Side-chain swaps in a minibinder against a DinB superfamily protein

The target was a DinB superfamily protein from the Bacteroidota/Chlorobiota group, possibly a single domain of it. Its binding site consisted mostly of loops, with one helix alongside, and mixed exposed backbone with hydrophobic and positively charged side chains. All structures and effects on binding described here came from computational prediction, and none was measured in a laboratory.

Target sequence: MTTDIILPIWKMGRTRLTNQLATITPESLSRRIHPDSNSIGWLLRHIAEVELLFAKNVFGRPLQVKLSTVGQGIKDLGHFTNLEELKGLLDESGRELEAAILDQEDGRWTTEITTREFGTITKAEALSRITTHTAWHAGQIAIIKKYDTAG

Starting binder, 69 residues: SEEALRAALKAWLAEQKATLERLKHKMTPDEIREVEIDLNSLEYAIDMGDMKDVKAFIEDLIEEFKKVQ

Co-folded model of the target and the binder:
């Protein structure tokens, strides 16, 4: 069963984020590598927003997504300083993607979808994009945490 | 047409951005941020052709500006 293979793969990729959450502190949310880079708080919000966008636009979950970190000209203005709110949103985005994956019929993973944002990709390719997107930004968070703790 | 509707929505969006700039002096930072998020979300929805979200964010913006007058 394709979904039975895909769900654990996505969950394993998401551990790159979830394994870090217990050690992120409210005080660390404003930390960034460079003045022009994004803070831990912004990155957490961004992961959640993009996970929700994939759940909505690729997999058809009935969501409205308010976007603070996706869009033309978006800059990190330091707004993302509430750790419990960010964790709550990440819990929601994880639950929505899990539900989206579980609701997929096995034969639909090779179905192409066309969106203005992503062009034409299969649902399996879309899942790979969101899995790697989450892990990519979780890697950025890990680097910020490492230097902060090394100081 | 689809293109004519999108152009009209983009023009309306630009008017709302201008309205925000005119009203900012009457608004708290939190009020400004809420409107900015909804403007950005509306622009994304227009670009994606998501008419359900377009309608919802337009309604949200109208209500938000009513509170400021």
């Amino acid at each position: 069963m394709t979904t039975d293979i895909i769900l654990p793969i996505w969950k394993m990729g998401r551990t790159r984020l979830t394994n870090q959450l217990a050690t992120i502190t409210p005080e660390s949310l404003s930390r960034r590598i460079h003045p022009d880079s994004n803070s831990i708080g912004w990155l957490l919000r961004h992961i959640a927003e993009v996970e929700l966008l994939f759940a909505k636009n690729v997999f058809g979950r009935p969501l409205q997504v308010k976007l603070s970190t996706v869009g033309q000209g978006i800059k990190d203005l330091g707004h993302f300083t509430n750790l419990e709110e960010l964790k709550g949103l990440l819990d929601e985005s994880g639950r929505e993607l899990e539900a989206a994956i579980l609701d997929q019929e096995d034969g639909r993973w090779t179905t192409e979808i066309t969106t203005r944002e992503f062009g034409t990709i299969t649902k399996a390719e879309a899942l790979s994009r969101i899995t790697t997107h989450t892990a990519w930004h979780a890697g950025q968070i890990a680097i910020i945490k490492k230097y902060d703790t090394a100081g | 047409s689809e293109e004519a509707l999108r152009a009209a929505l983009k023009a309306w969006l630009a008017e709302q951005k201008a309205t925000l700039e005119r009203l900012k002096h009457k608004m708290t930072p939190d009020e400004i941020r809420e409107v900015e998020i909804d403007l950005n979300s509306l622009e994304y929805a227009i670009d994606m052709g998501d008419m359900k979200d377009v309608k919802a964010f337009i309604e949200d913006l109208i209500e938000e500006f009513k509170k400021v007058q």

The binder faced the target mainly with its second helix, where N40 and S41 hydrogen-bonded to loop backbone and Y44 lay against target L53, L67, V70 and E117. Binder D38 formed a salt bridge with target K66, and binder D50 and D53 did so with target K56. Each step applied several swaps to the template, meaning the best design so far, and was compared with it.

Step 1. The swaps were S41N, A56K, F57Y and D60E. Binder S41 had hydrogen-bonded to the backbone of target L67, F57 had rested on target Q64 and K66, and A56 and D60 had only grazed Q64 and K66, respectively. The variant scored below the template and was dropped. N41 kept the backbone bond, but Y57 made only faint contact, binder K56 found no steady partner, and binder Y44 lost touch with target V70. Looser packing at 57 and 44 may have been the cost.

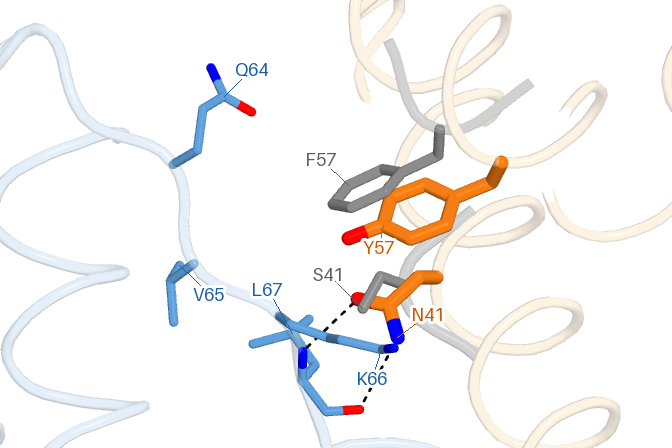
S41N and F57Y near target Q64, V65, K66 and L67, with old side chains gray, new ones orange and target residues blue. In every panel, a dashed line is a polar contact in that particular model; the description keeps to bonds found in a majority of the models.

Step 2. E34R, I37A, S41D and D47E were combined. Binder I37 had leaned on target K66, S41 had bonded to target L67, and D47 had a backbone hydrogen bond with target R116, while E34 had no steady contact. The result scored far below the template, and the model could not place it reliably. Alanine offers less packing surface, and aspartate cannot donate a hydrogen bond to a backbone carbonyl, so either change may have contributed.

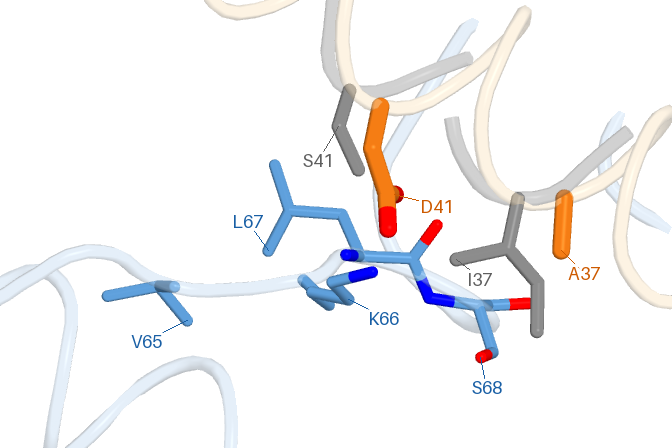
S41D and I37A, laid onto the template's pose, near target V65, K66, L67 and S68.

Step 3. D60E and E64D altered two acidic side chains on the third helix. Binder D60 had brushed target K66, and binder E64 had no lasting contact. This pair scored about level with the template, which was retained. The longer E60 reached K66 to form a salt bridge, while D64 stayed clear of the target. An exposed ion pair competes with water, which may explain why the added contact brought no net gain.

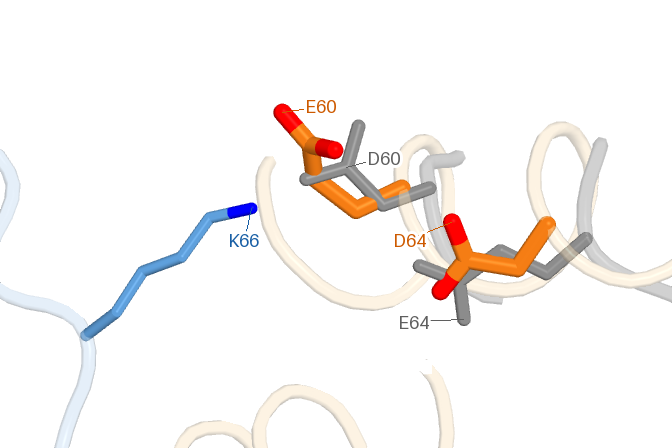
D60E and E64D with target K66.

Step 4. D38A and D60Q replaced the binder's salt-bridge partner for target K66 and a second aspartate that lay just within reach of it. The design fell far below the template and had no dependable pose. Both swaps removed negative charge near the same lysine, suggesting that it needed an acidic partner.

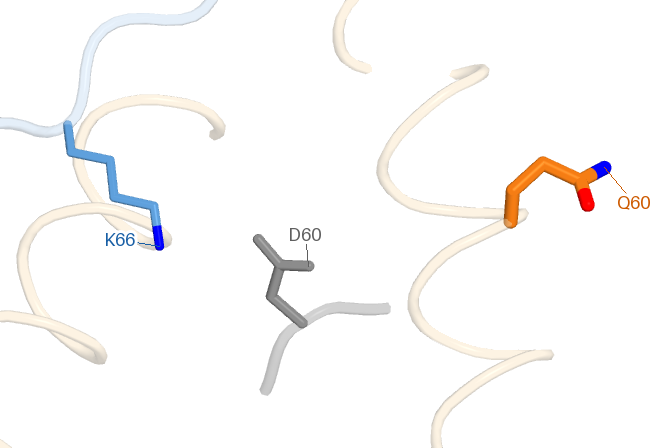
D60Q, laid onto the template's pose, beside target K66.

Step 5. This step made R33K, Y44L, D53R and A56P. Binder R33 had rested on target H79, Y44 had filled the patch around target L67 and hydrogen-bonded to E117, D53 had paired with target K56, and A56 had skimmed target Q64. It scored far below the template, with its placement uncertain. Several causes were plausible: leucine lacks tyrosine's ring and hydroxyl, arginine would repel the target lysine, and proline disrupts helices.

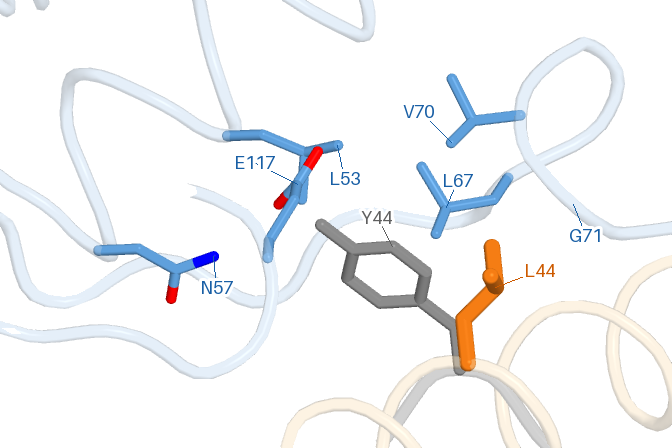
Y44L, laid onto the template's pose, among target L53, N57, L67, V70, G71 and E117.

Step 6. E2L, D38A, S41D and I46V came next. Binder E2 had lightly touched target R116, D38 had paired with target K66, S41 had bonded to target L67, and I46 had no steady contact. The outcome was far below the template, and no trustworthy complex emerged. D38A and S41D had each appeared in an earlier large drop, which cast suspicion on both without isolating either.

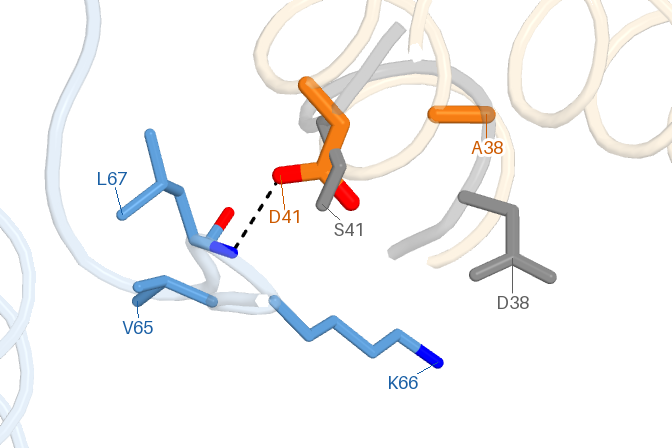
S41D and D38A near target V65, K66 and L67.

Step 7. R33Q and N40Y changed the residue lying on target H79 and the one hydrogen-bonded to the backbone of target L67 and V70. The variant scored below the template. The binder shifted, with Q33 now against target I74, K75 and L77, and Y40 lying on target L67, V70 and G71 while bonding to R116. Binder D47 and M48 lost their contacts with R116. The bulky tyrosine probably displaced the helix, giving up asparagine's backbone bonds for a less favorable fit.

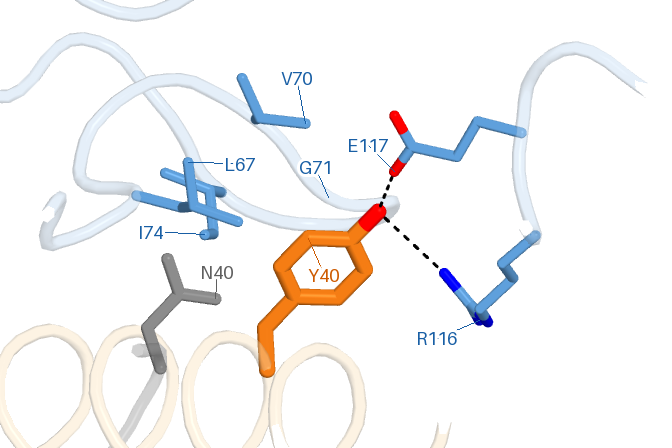
N40Y with target L67, V70, G71, I74, R116 and E117.

Step 8. The swaps were R6Y, I37R, S41Y and I46Y. Binder R6 had sat near the like-charged target R116, I37 against target K66, and S41 against the L67 backbone, with I46 making no steady contact. The design landed far below the template and could not be positioned with confidence. R37 would have put positive charge beside K66, and Y41 may have been too large for the space serine occupied.

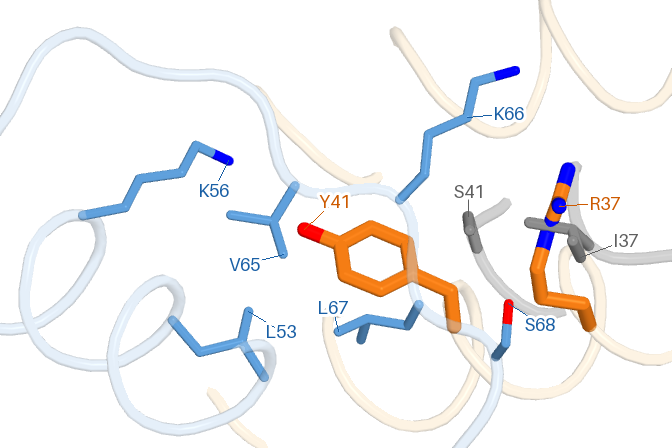
S41Y and I37R near target L53, K56, V65, K66, L67 and S68.

Step 9. R33L and F57M placed aliphatic side chains where the binder had contacted target H79 and target Q64 and K66, respectively. They scored below the template. L33 still touched H79, whereas M57 kept Q64 but lost K66. A flexible methionine probably covered the lysine's hydrocarbon stem less well than a flat ring, although the two swaps were not tested apart.

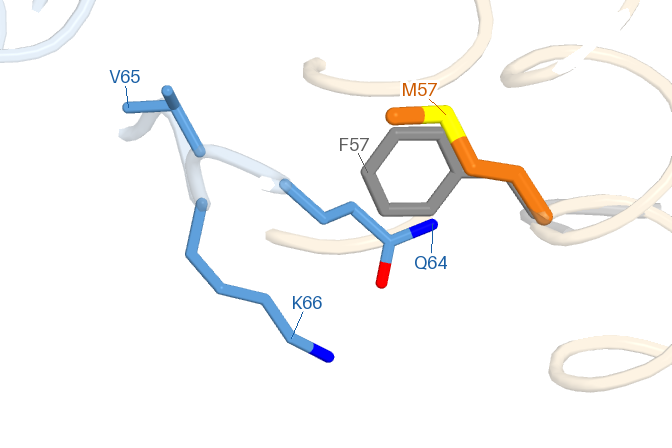
F57M beside target Q64, V65 and K66.

Step 10. E34Y and D53W replaced a binder glutamate with no steady contact and an aspartate paired with target K56. This variant scored far below the template, leaving no reliable binding geometry. Exchanging the salt bridge for a bulky, uncharged ring was the likelier cause, though E34Y could not be excluded.

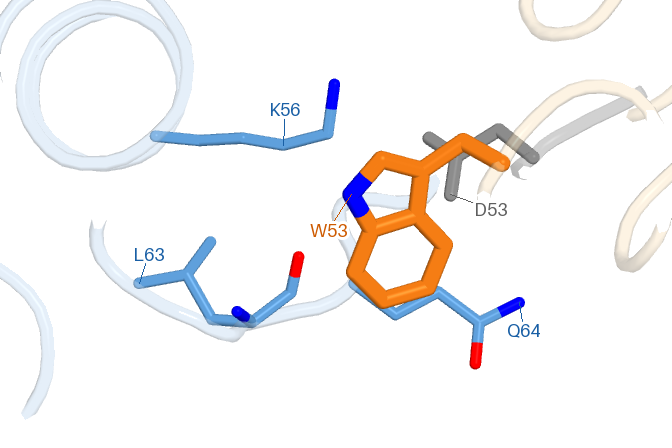
D53W near target K56, L63 and Q64.

Step 11. S41N and F57Y were made on their own, again changing the serine bonded to target L67 and the ring on target Q64 and K66. The pair scored below the template. N41 bonded to L67, but binder N40 lost its own bond there, binder Y44 left target V70, and Y57 made little contact. These two swaps were thus enough to lower the score without the other two from step 1, perhaps because the slightly larger side chains unsettled a close fit.

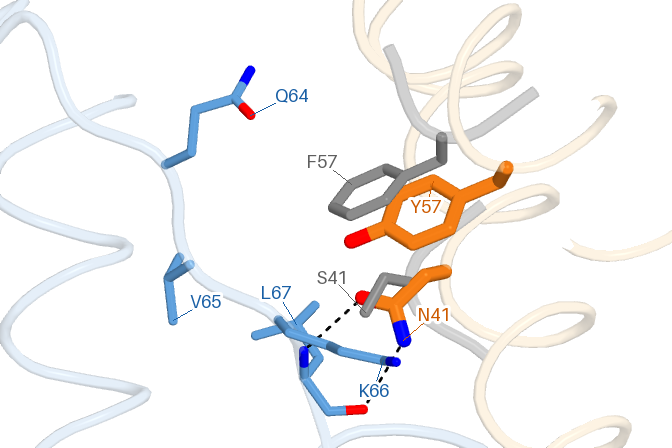
S41N and F57Y beside target Q64, V65, K66 and L67.

Step 12. R33K, I37M, D38A and D60N were applied together. Binder R33 had lain on target H79, and the other three had contacted target K66, D60 only marginally. The score was far below that of the template, and the pose was unresolved. As in step 4, both acids near K66 were gone, consistent with a need for negative charge there.

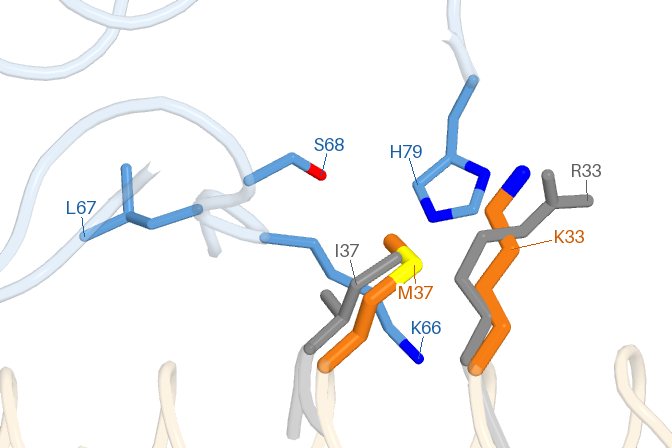
I37M and R33K, laid onto the template's pose, near target K66, L67, S68 and H79.

Step 13. The swaps were E34R, N40V, I46M and A56N. Binder N40 had bonded to the backbone of target L67 and V70, A56 had grazed target Q64, and the other two had no steady contacts. The variant came out far below the template, without a credible pose. Valine's side chain cannot hydrogen-bond and is poorly suited to helices, making N40V the leading suspect.

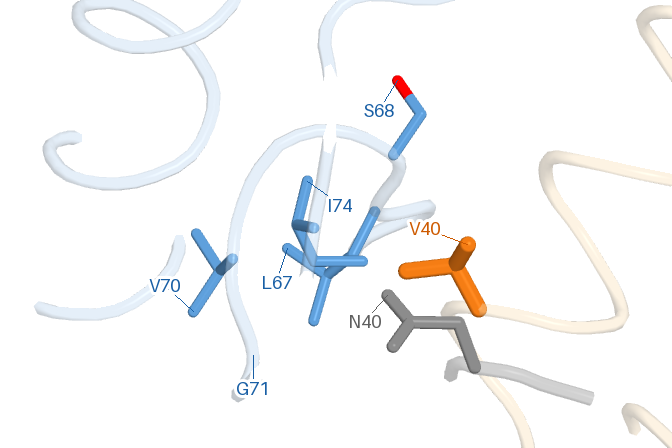
N40V among target L67, S68, V70, G71 and I74.

Step 14. R33F and A56E replaced the arginine on target H79 and the alanine at the edge of target Q64. This design scored above the template and became the new one. F33 nestled among target S68, I74, H79 and F80, and E56 hydrogen-bonded to Q64. Binder E36 and I37 also reached target I74, and N40 gained a bond to the backbone of target G73. The ring apparently filled a largely hydrophobic patch that leucine had not spanned in step 9, but the gain could not be divided between the two swaps.

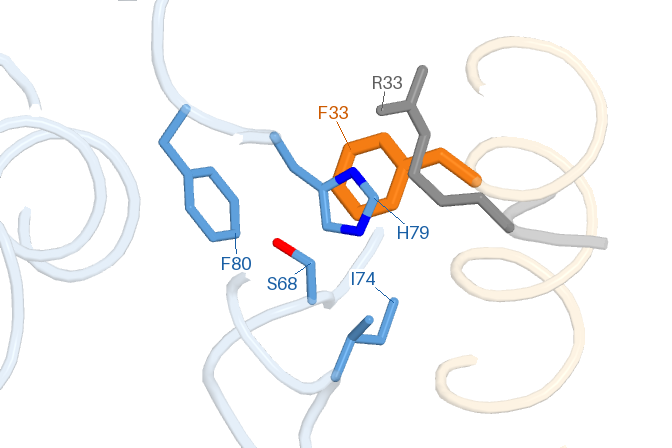
R33F with target S68, I74, H79 and F80.

Step 15. R6V, E43N, D47N and D60E were added to the template carrying F33 and E56. Binder R6 had been close to target R116, D47 had a backbone bond with R116, E43 had brushed target Q72, and D60 had brushed target Q64 and K66. The variant scored above the template, and all four swaps were carried forward. V6 made no steady contact, N43 and N47 behaved like their predecessors, and E60 bonded to Q64 and formed a salt bridge with K66. Relief of charge repulsion at 6 and longer reach at 60 may both have helped, although D60E had brought no gain in the setting of step 3.

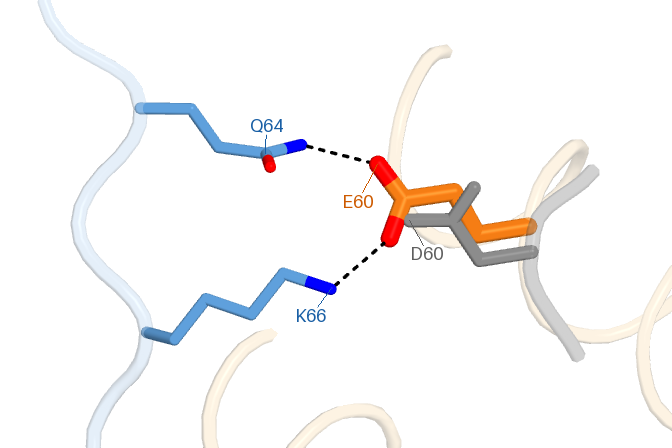
D60E with target Q64 and K66.

Step 16. I37L and E60D changed the isoleucine lying on target K66 and I74 and the glutamate that engaged target Q64 and K66. The pair scored far below the template and was discarded. L37 contacted target K66, L67 and S68 but no longer I74, and D60 kept the salt bridge while losing the Q64 bond. Side-chain shape and length seemed to matter, though these modest contact changes did not fully explain so large a drop.

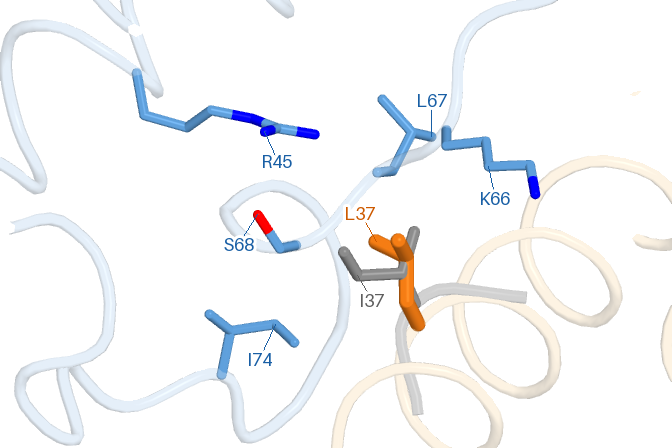
I37L near target R45, K66, L67, S68 and I74.

Step 17. The swaps were F33T, N40F, E56N and F57L. Binder F33 had packed against target I74, H79 and F80, N40 had bonded to target L67, V70 and G73, E56 had bonded to target Q64, and F57 had covered Q64 and K66. The design scored far below the template, and its position on the target was uncertain. It had lost the rings at 33 and 57 and the amide at 40, any of which might have been responsible.

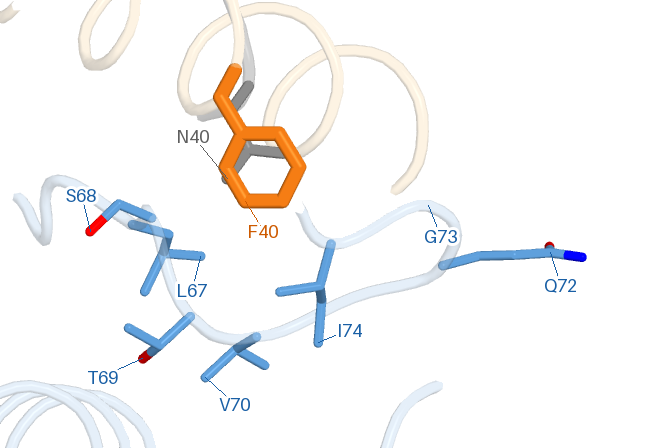
N40F among target L67, S68, T69, V70, Q72, G73 and I74.

The best design overall was the one from step 15, carrying R6V, R33F, E43N, D47N, A56E and D60E. It scored far above the starting binder and had a confidently predicted interface, in which binder E2 also formed a salt bridge with target R116.

Final binder: SEEALVAALKAWLAEQKATLERLKHKMTPDEIFEVEIDLNSLNYAINMGDMKDVKEFIEELIEEFKKVQ

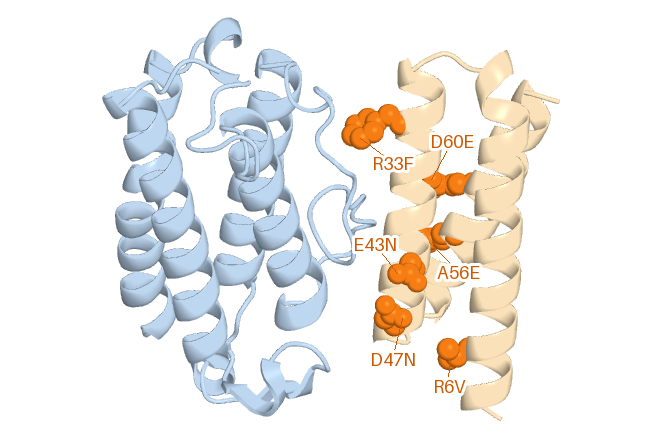
The final complex, with the target pale blue, the binder pale orange and the side chains that differ from the start shown as orange spheres.

The predictions favored a binder whose second helix fitted closely along the target loop around L67. That fit used asparagine at binder position 40 and a small serine at 41 to bond to the backbone, with Y44 covering target L53, L67 and V70 and bonding to E117, and M48 resting on target R116 and E117. On either side, the preferred packing came from F33 against target I74, H79 and F80, from I37 against K66 and I74, and from F57 against Q64 and K66.

The model also favored acids facing the target's basic residues: binder D38 and E60 at target K66, D50 and D53 at target K56, and E2 at target R116, with binder E56 and E60 long enough to reach target Q64. Designs fared worse when they lost D38 or D53, replaced N40, S41, Y44 or F57, or put another side chain, even leucine, in place of I37. Positive charge beside the target's lysines or R116 also appeared best avoided. Because every step combined swaps, these predicted preferences were firmer as an overall pattern than for any single position.